Engineer: The target is a BrnT family toxin from bacteria: MEIFEGIDGFQWDVSNIEKNHLKHDVLSSECEEIFFNNPLLVFEDIKHSHHEARYYVLGKTNNNRSLFVVFAVRNKLIRVISARDMSKKERSIYETEAKKNTDV

The starting nanobody, numbered sequentially along its chain: QVQLQESGGGLVQPGGSLRLSCAASGSISSFFLVGWYRQAPGKQRELVAAINDLGLTKYADSVKGRFTISRDNAKNTVYLQMNSLKPEDTAVYYCTAQRPGSKYNYWGQGTQVTVSS

Computed backbone of the complex, before any changes:
């Protein structure tokens, strides 16, 4: 999967901060952390990419919490749409792919 | 084997600027994360700045707005532009890199930055 270019940061407002914190106990800081922790698995969300490209990621926070995060890119900024803990199936996918990339 | 070599450190007055460079022996576009850490005497090594393979950057709060990380894939080099330097920025600065899927960080030997009036 190709990595998009030229991402300048994150777009947060009260709407997406409170939504993810209240619903799933996921902080904006935790969402940002996963983009800097190896491995990060990025997928295009073709089903929901009608007017703007949407993506989802499987990644780990600094405290090893496994997150599933949906985002769009707007004006070179990542806007998190939703964030939650990985499901059992998602954790299995993540662990399988992480083993393929492990450098011993 | 990845080798990282820092340069650009030195002595500078408060308010001054320095540009650190980190030359890599392998292609920097093949790394998940590249960045800069620093360690002052008697303190723990701390993250200064990092840039991932998507181009996202992050900075320590103490350097936001003053430092800029960038990379030049054609020159296999990572840069740290340090402006408005303060005595608190005095430290040995280390370049780091991490391959996709690896928990291991490669480290350079370090370059001294001293900010003193």
């Amino acid at each position: 999967m190709e990595i998009f270019e030229g991402i300048d940061g994150f777009q947060w407002d009260v709407s997406n901060i409170e939504k993810n914190h209240l619903k799933h106990d996921v902080l904006s800081s935790e969402c940002e952390e996963i983009f800097f922790n190896n491995p990060l698995l990025v997928f295009e969300d073709i089903k929901h990419s009608h007017h703007e490209a949407r993506y989802y990621v499987l990644g780990k926070t600094n405290n090893n919490r496994s997150l599933f995060v949906v985002f769009a890119v707007r004006n070179k900024l990542i806007r998190v749409i939703s964030a939650r803990d990985m499901s059992k199936k998602e954790r299995s996918i993540y662990e399988t792919e992480a083993k393929k990339n492990t450098d011993v | 084997q990845v080798q990282l070599q820092e340069s650009g450190g030195g002595l500078v007055q408060p308010g001054g600027s320095l540009r650190l460079s980190c030359a890599a022996s392998g292609s920097i576009s093949s790394f998940f994360l590249v960045g800069w850490y620093r360690q002052a005497p008697g303190k723990q090594r701390e993250l200064v700045a990092a840039i991932n393979d998507l181009g996202l950057t992050k900075y320590a709060d103490s350097v936001k707005g003053r430092f800029t990380i960038s990379r030049d894939n054609a020159k296999n080099t990572v840069y740290l532009q340090m402006n408005s330097l303060k005595p608190e920025d005095t430290a040995v600065y280390y370049c780091t890199a991490q391959r996709p899927g690896s928990k291991y960080n490669y480290w350079g030997q370090g370059t001294q930055v001293t900010v003193s009036s």

Analyst: All structures and changes in binding here are computed, and none is confirmed by measurement.

Engineer: Binder G55 and T57 in CDR2 graze target I7 and F36 respectively, and P100 in CDR3 grazes target N38 and N101. Is G55E/T57S/P100L tolerated without loss of affinity?

Analyst: Yes, predicted affinity is about unchanged. E55 forms a backbone hydrogen bond with target I7 and L100 rests against target N101, without evident benefit. The starting design remains the incumbent.

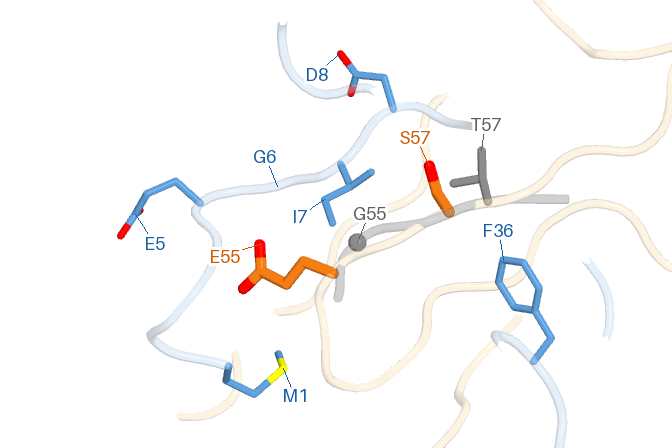
G55E/T57S near target I7, D8 and F36, with old side chains gray, new ones orange and target residues blue. Each close-up shows one of several predicted models, with close polar atoms joined by dashes; some don't hold up in repeat predictions, and the text doesn't count them.

Engineer: In CDR3, binder P100 has those light contacts, G101 hydrogen-bonds through its backbone to target N38, and Y104 has no steady partner. After P100A/G101F/Y104T, does the binder bind more or less avidly?

Analyst: More avidly, the prediction says, so this becomes the incumbent. F101 keeps the bond and packs against target P39, L41 and N101, while binder Q98 gains a hydrogen bond to target N38. Covering a hydrophobic patch with a ring probably helps, though the three mutations share the credit.

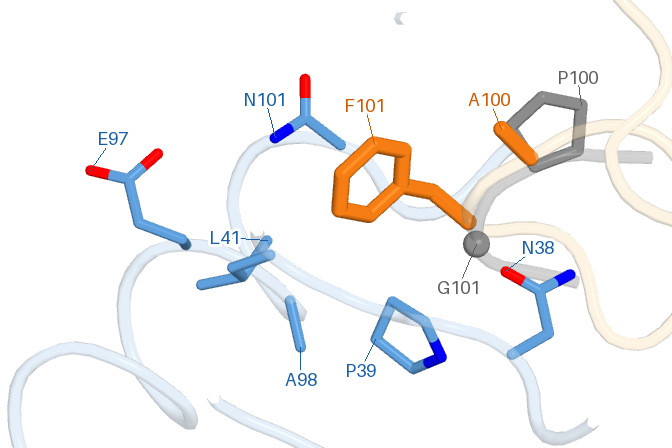
G101F/P100A with target N38, P39, L41 and N101.

Engineer: Binder L33 in CDR1 brushes target F36, L54 in CDR2 lies against target F4 and F35, and F101 covers its new patch. True or false: L33F/L54Y/F101Y would cost some binding.

Analyst: True, the predicted loss is large. No reliable pose emerges. All three side chains grow, so crowding is plausible, but I cannot assign blame.

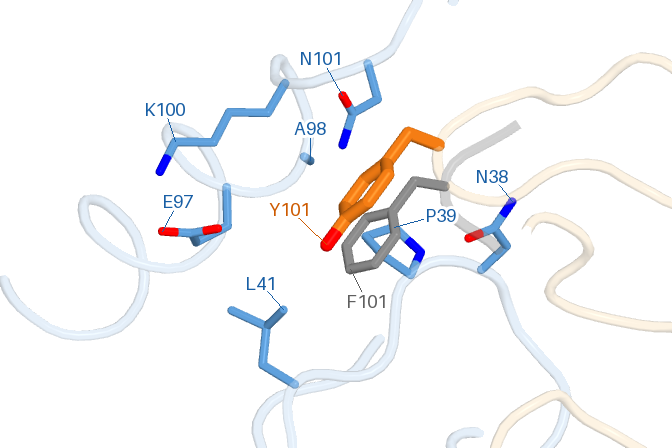
F101Y with target N38, P39, L41 and N101.

Engineer: Binder G55 skims target I7, A100 skims target N38, and L56 in CDR2 nestles among target I7, G9, F10, F35, F36 and I78. Does G55Y/L56T/A100Y hurt binding?

Analyst: Yes, badly in the prediction, and the complex cannot be placed confidently. A shorter, polar threonine would presumably fill leucine's hydrophobic pocket poorly, although either tyrosine could also interfere.

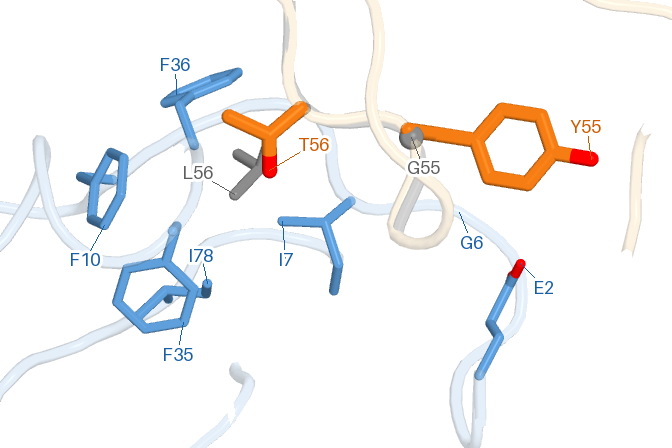
L56T/G55Y laid onto the earlier design's pose, with target I7, F10, F35, F36 and I78.

Engineer: Binder D53 in CDR2 just reaches target E2. What happens to binding with D53F?

Analyst: Predicted binding improves, and this is the new incumbent. F53 packs against target M1, L40 and V42, and binder L54 picks up target I7. The likely benefit is trading an acid near another acid for a ring that covers nonpolar surface.

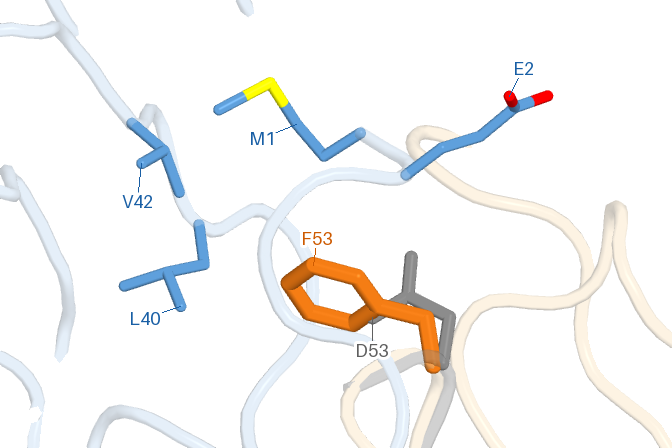
D53F with target M1, E2, L40 and V42.

Engineer: Binder R99 in CDR3 hydrogen-bonds to target N38 through its backbone. Is R99S tolerated without loss of affinity?

Analyst: No, predicted affinity falls. S99 keeps that bond, but binder F101 loses its own bond to target N38 and its packing on target P39 and L41. The side chain at 99 may help hold the loop in shape.

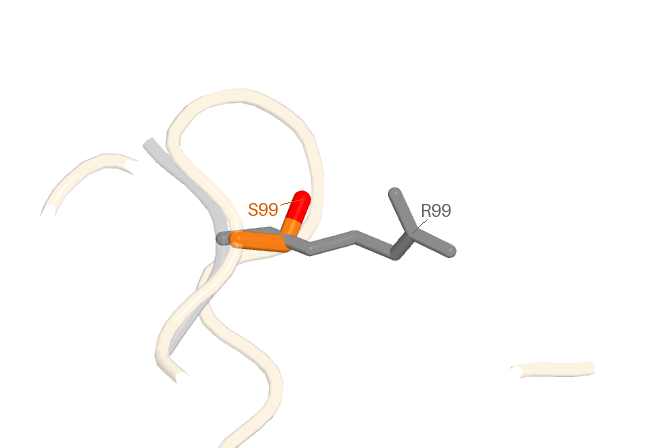
R99S, with no target residue close enough to draw.

Engineer: Binder R99 is back, with its backbone bond, while V34 in CDR1 and N105 in CDR3 have no steady target contact. After V34I/R99Y/N105D, is binding more or less avid?

Analyst: More avid, by prediction, and all three mutations enter the incumbent. Y99 keeps the bond, I34 and D105 gain no partners, and binder Q98 stops packing on target N38. These contacts do not explain the gain.

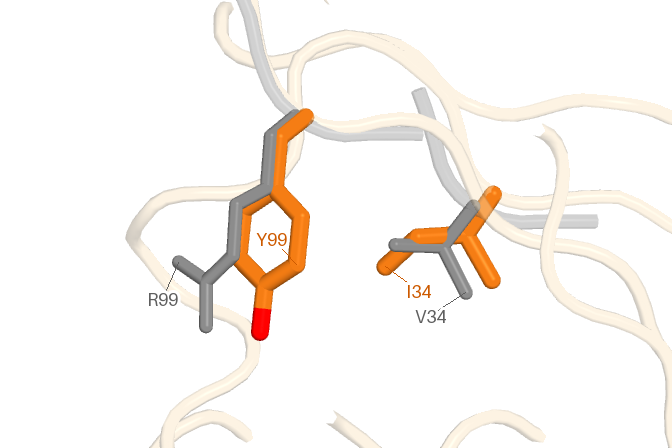
R99Y/V34I, with no target residue close enough to draw.

Engineer: Binder F53 now rests on target L40, G55 grazes target I7, and F101 bonds to target N38 while covering target P39, L41 and N101. True or false: F53S/G55Y/F101H would cost some binding.

Analyst: True, predicted binding drops sharply. S53 has no steady contact, H101 loses target L41, and Y55 only skims the surface. Binder L54 also loses its packing and backbone bond with target I7. Giving up hydrophobic contact in both loops probably outweighs binder Q98 regaining its packing on target N38.

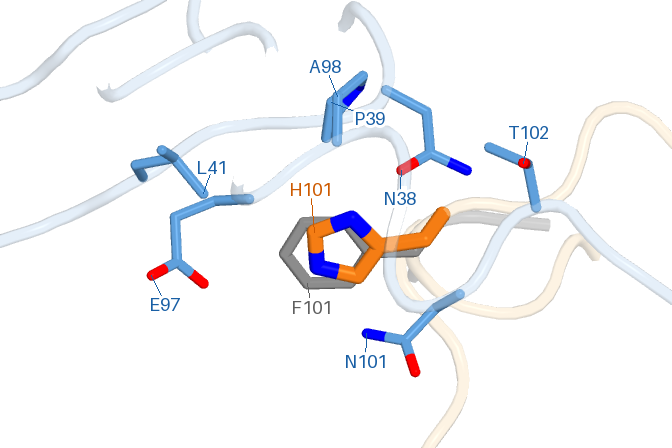
F101H with target N38, P39, L41 and N101.

Engineer: Binder L33 leans on target F36, L54 packs against target F4, I7 and F35 with a backbone bond to I7, and Y99 bonds to target N38. Does L33A/L54F/Y99E hurt binding?

Analyst: Yes, the computed loss is large. A33 loses its contact, and F54 reaches target F71 but gives up the backbone bond. E99 keeps its own bond. The extra reach apparently fails to offset the losses, though no mutation is isolated.

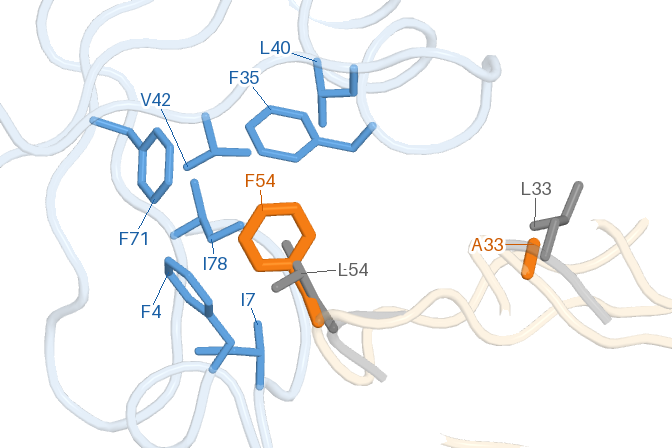
L54F/L33A with target F4, I7, F35 and F71.

Engineer: In CDR2, binder N52 hydrogen-bonds to the backbone of target F35 and packs on target F36, while L54 sits by target F4, I7 and F35. K103 in CDR3 has no steady partner. What happens with N52G/L54W/K103N?

Analyst: Predicted binding deteriorates greatly, with no trustworthy pose. Glycine removes the side chain that makes the hydrogen bond, and tryptophan may be too large for leucine's place. Either could matter.

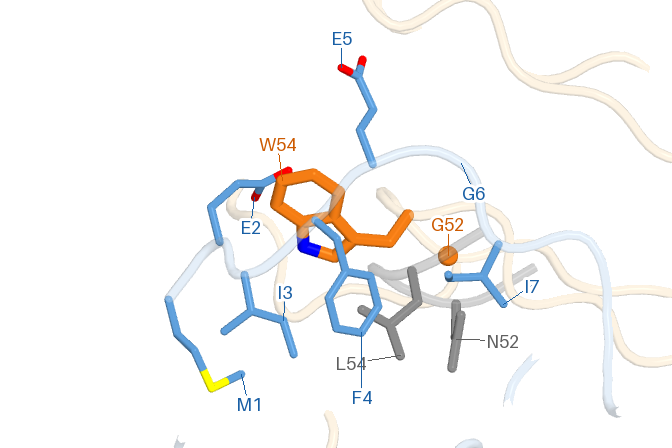
L54W/N52G laid onto the earlier design's pose, with target I3, F4 and I7.

Engineer: Binder K58 in CDR2 lies against target F36, Y99 bonds to target N38, and K103 is unengaged. Is K58N/Y99W/K103W tolerated without loss of affinity?

Analyst: No, predicted affinity falls steeply. Yet N58 and W99 keep those contacts, and W103 adds packing on target T102. The contacts leave this loss unexplained.

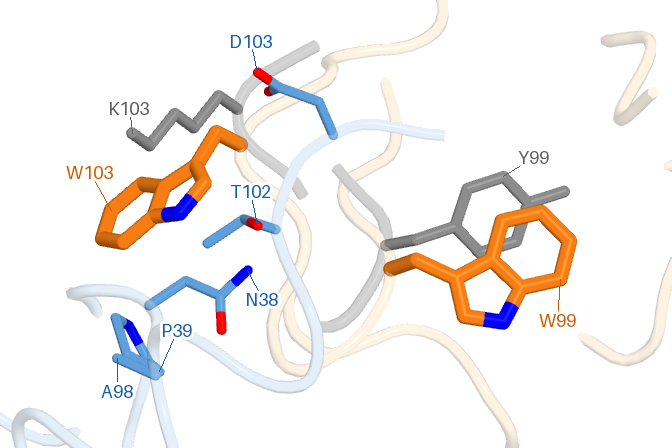
K103W/Y99W with target N38, P39 and T102.

Engineer: Binder L33 touches target F36, L54 touches target F4, I7 and F35, and F101 covers the patch around target P39. After L33G/L54T/F101L, is binding more or less avid?

Analyst: Far less avid in the model, which finds no dependable pose. Stripping hydrophobic surface from all three loops at once is the likely reason.

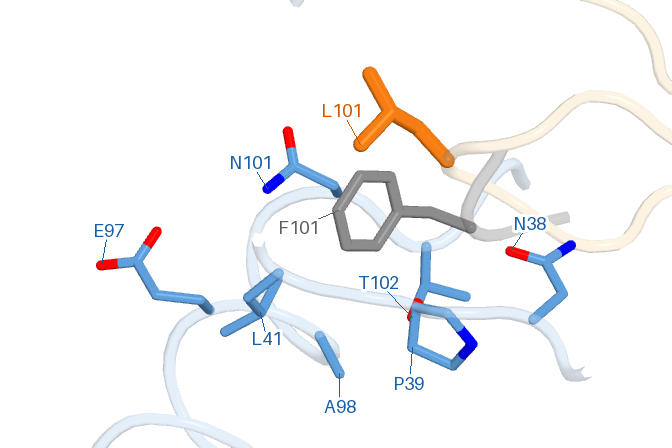
F101L laid onto the earlier design's pose, with target N38, P39, L41 and N101.

Engineer: Binder F32 in CDR1 packs against target F36, N37, N38 and L40. Binder F53 shares target L40, and L54 meets target F4, I7 and F35. True or false: F32G/F53I/L54A would cost some binding.

Analyst: True, a great deal by prediction, and the pose becomes uncertain. All three side chains shrink, probably leaving gaps over neighbouring hydrophobic patches.

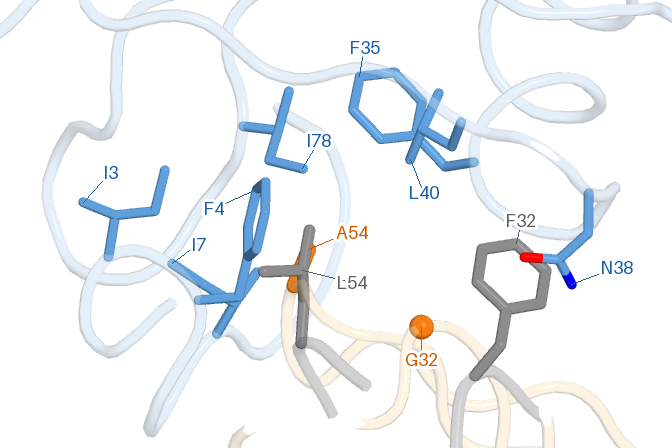
L54A/F32G with target F4, I7, F35, N38 and L40.

Engineer: Take binder F32 alone, lying across target F36, N37, N38 and L40. Does F32E hurt binding?

Analyst: Yes, the predicted damage is severe, and this single change leaves no convincing pose. Glutamate lacks the ring's broad surface, and burying its charge beside target F36 and L40 is probably costly.

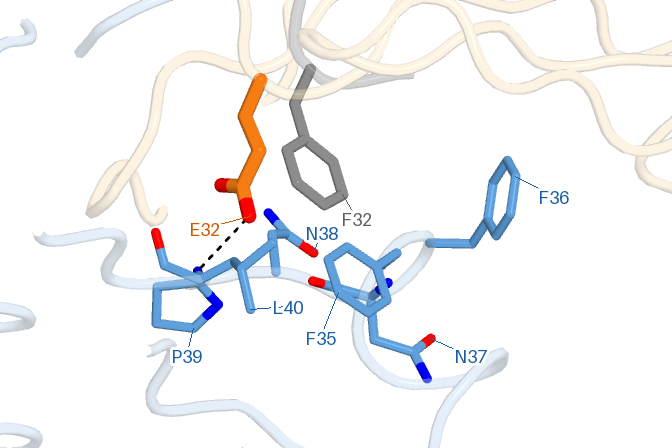
F32E with target F36, N37, N38 and L40.

Engineer: Binder L33 packs only on target F36. What happens to binding with L33F?

Analyst: It is predicted to weaken. F33 makes no steady target contact, suggesting that the larger, stiffer side chain cannot settle where leucine does.

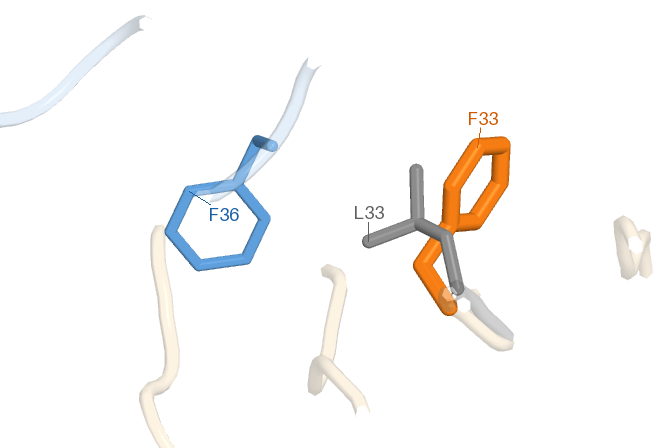
L33F with target F36.

Engineer: Binder F101 has its backbone bond to target N38 and its ring on target P39, L41 and N101. Is F101I tolerated without loss of affinity?

Analyst: No, predicted affinity declines. I101 keeps the same partners and binder F53 adds target V42, so the contacts alone give no explanation. Perhaps a flat ring fits this patch more closely than a branched chain.

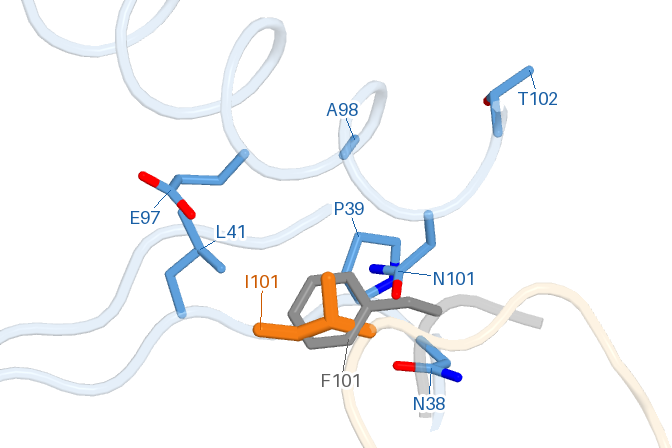
F101I with target N38, P39, L41 and N101.

Engineer: Binder F53 touches target L40, L54 meets target F4, I7 and F35, and S102 in CDR3 bonds through its backbone to target N38. After F53V/L54Y/S102V, is binding more or less avid?

Analyst: Less avid, the model suggests. V102 keeps its bond, but V53 loses contact, Y54 retains only target F4, and binder L33 slips off target F36. Poorer CDR2 packing seems the likeliest cause.

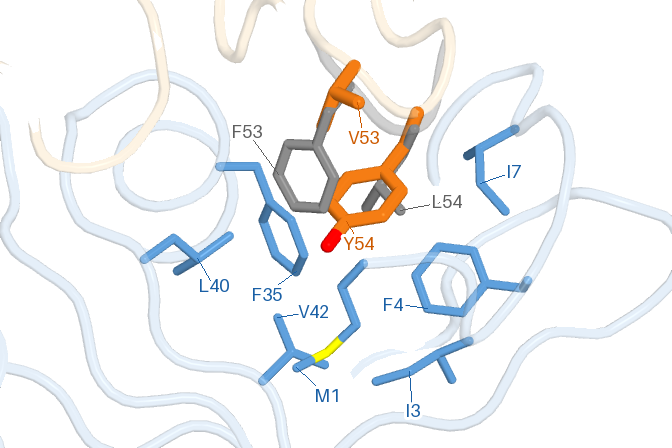
L54Y/F53V with target F4, I7, F35 and L40.

Engineer: Consider binder S102 alone, with its backbone bond to target N38. True or false: S102N would cost some binding.

Analyst: False, predicted binding stays about level, and the incumbent stands. N102 keeps the bond, probably because it needs only the main chain.

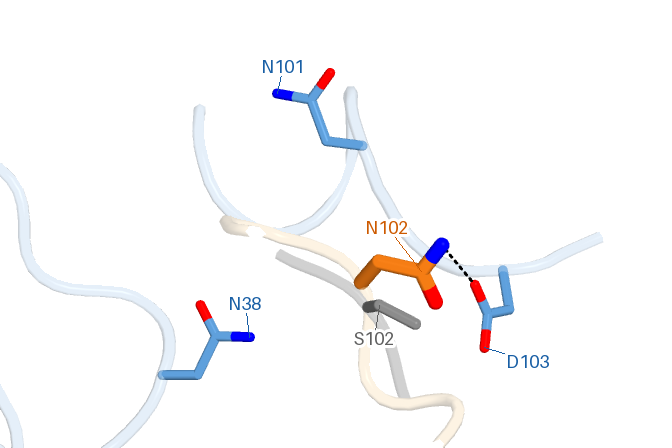
S102N with target N38, N101 and D103.

Engineer: Which design is best overall?

Analyst: The one carrying V34I/D53F/R99Y/P100A/G101F/Y104T/N105D. Its predicted binding is far better than the start's, with moderate confidence in the interface: QVQLQESGGGLVQPGGSLRLSCAASGSISSFFLIGWYRQAPGKQRELVAAINFLGLTKYADSVKGRFTISRDNAKNTVYLQMNSLKPEDTAVYYCTAQYAFSKTDYWGQGTQVTVSS

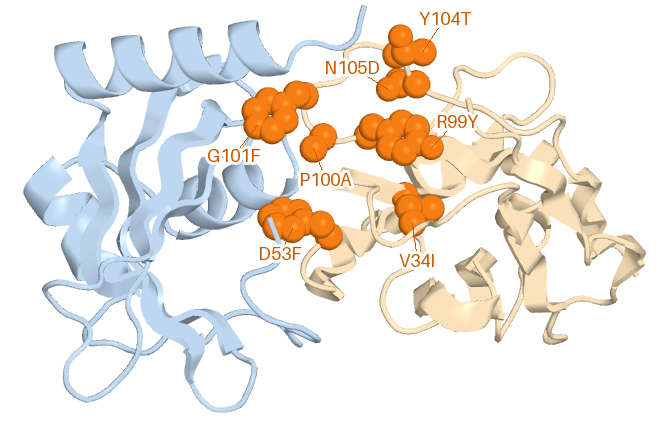
The final complex, target pale blue and binder pale orange, with side chains that differ from the start as orange spheres.

Engineer: What does this target want from a binder?

Analyst: The predictions favor hydrophobic packing around target F35 to L41, supported by backbone hydrogen bonds. Single mutations support phenylalanine at binder 32, 53 and 101, and leucine at 33. Leucine also appears to suit binder 54 and 56, against target F4, I7 and the pocket by F35, although those positions change only in combinations. The same caveat covers binder N52, bonded to target F35, and K58, against target F36.

Binder 99, 101 and 102 hold target N38 through their backbones. Position 102 accepts serine or asparagine, while 99 fares best with tyrosine in combination and poorly with serine. The predictions argue against an acid at binder 32 or 53, against shrinking several packing residues together, and against assuming that a bigger side chain or an extra contact will help.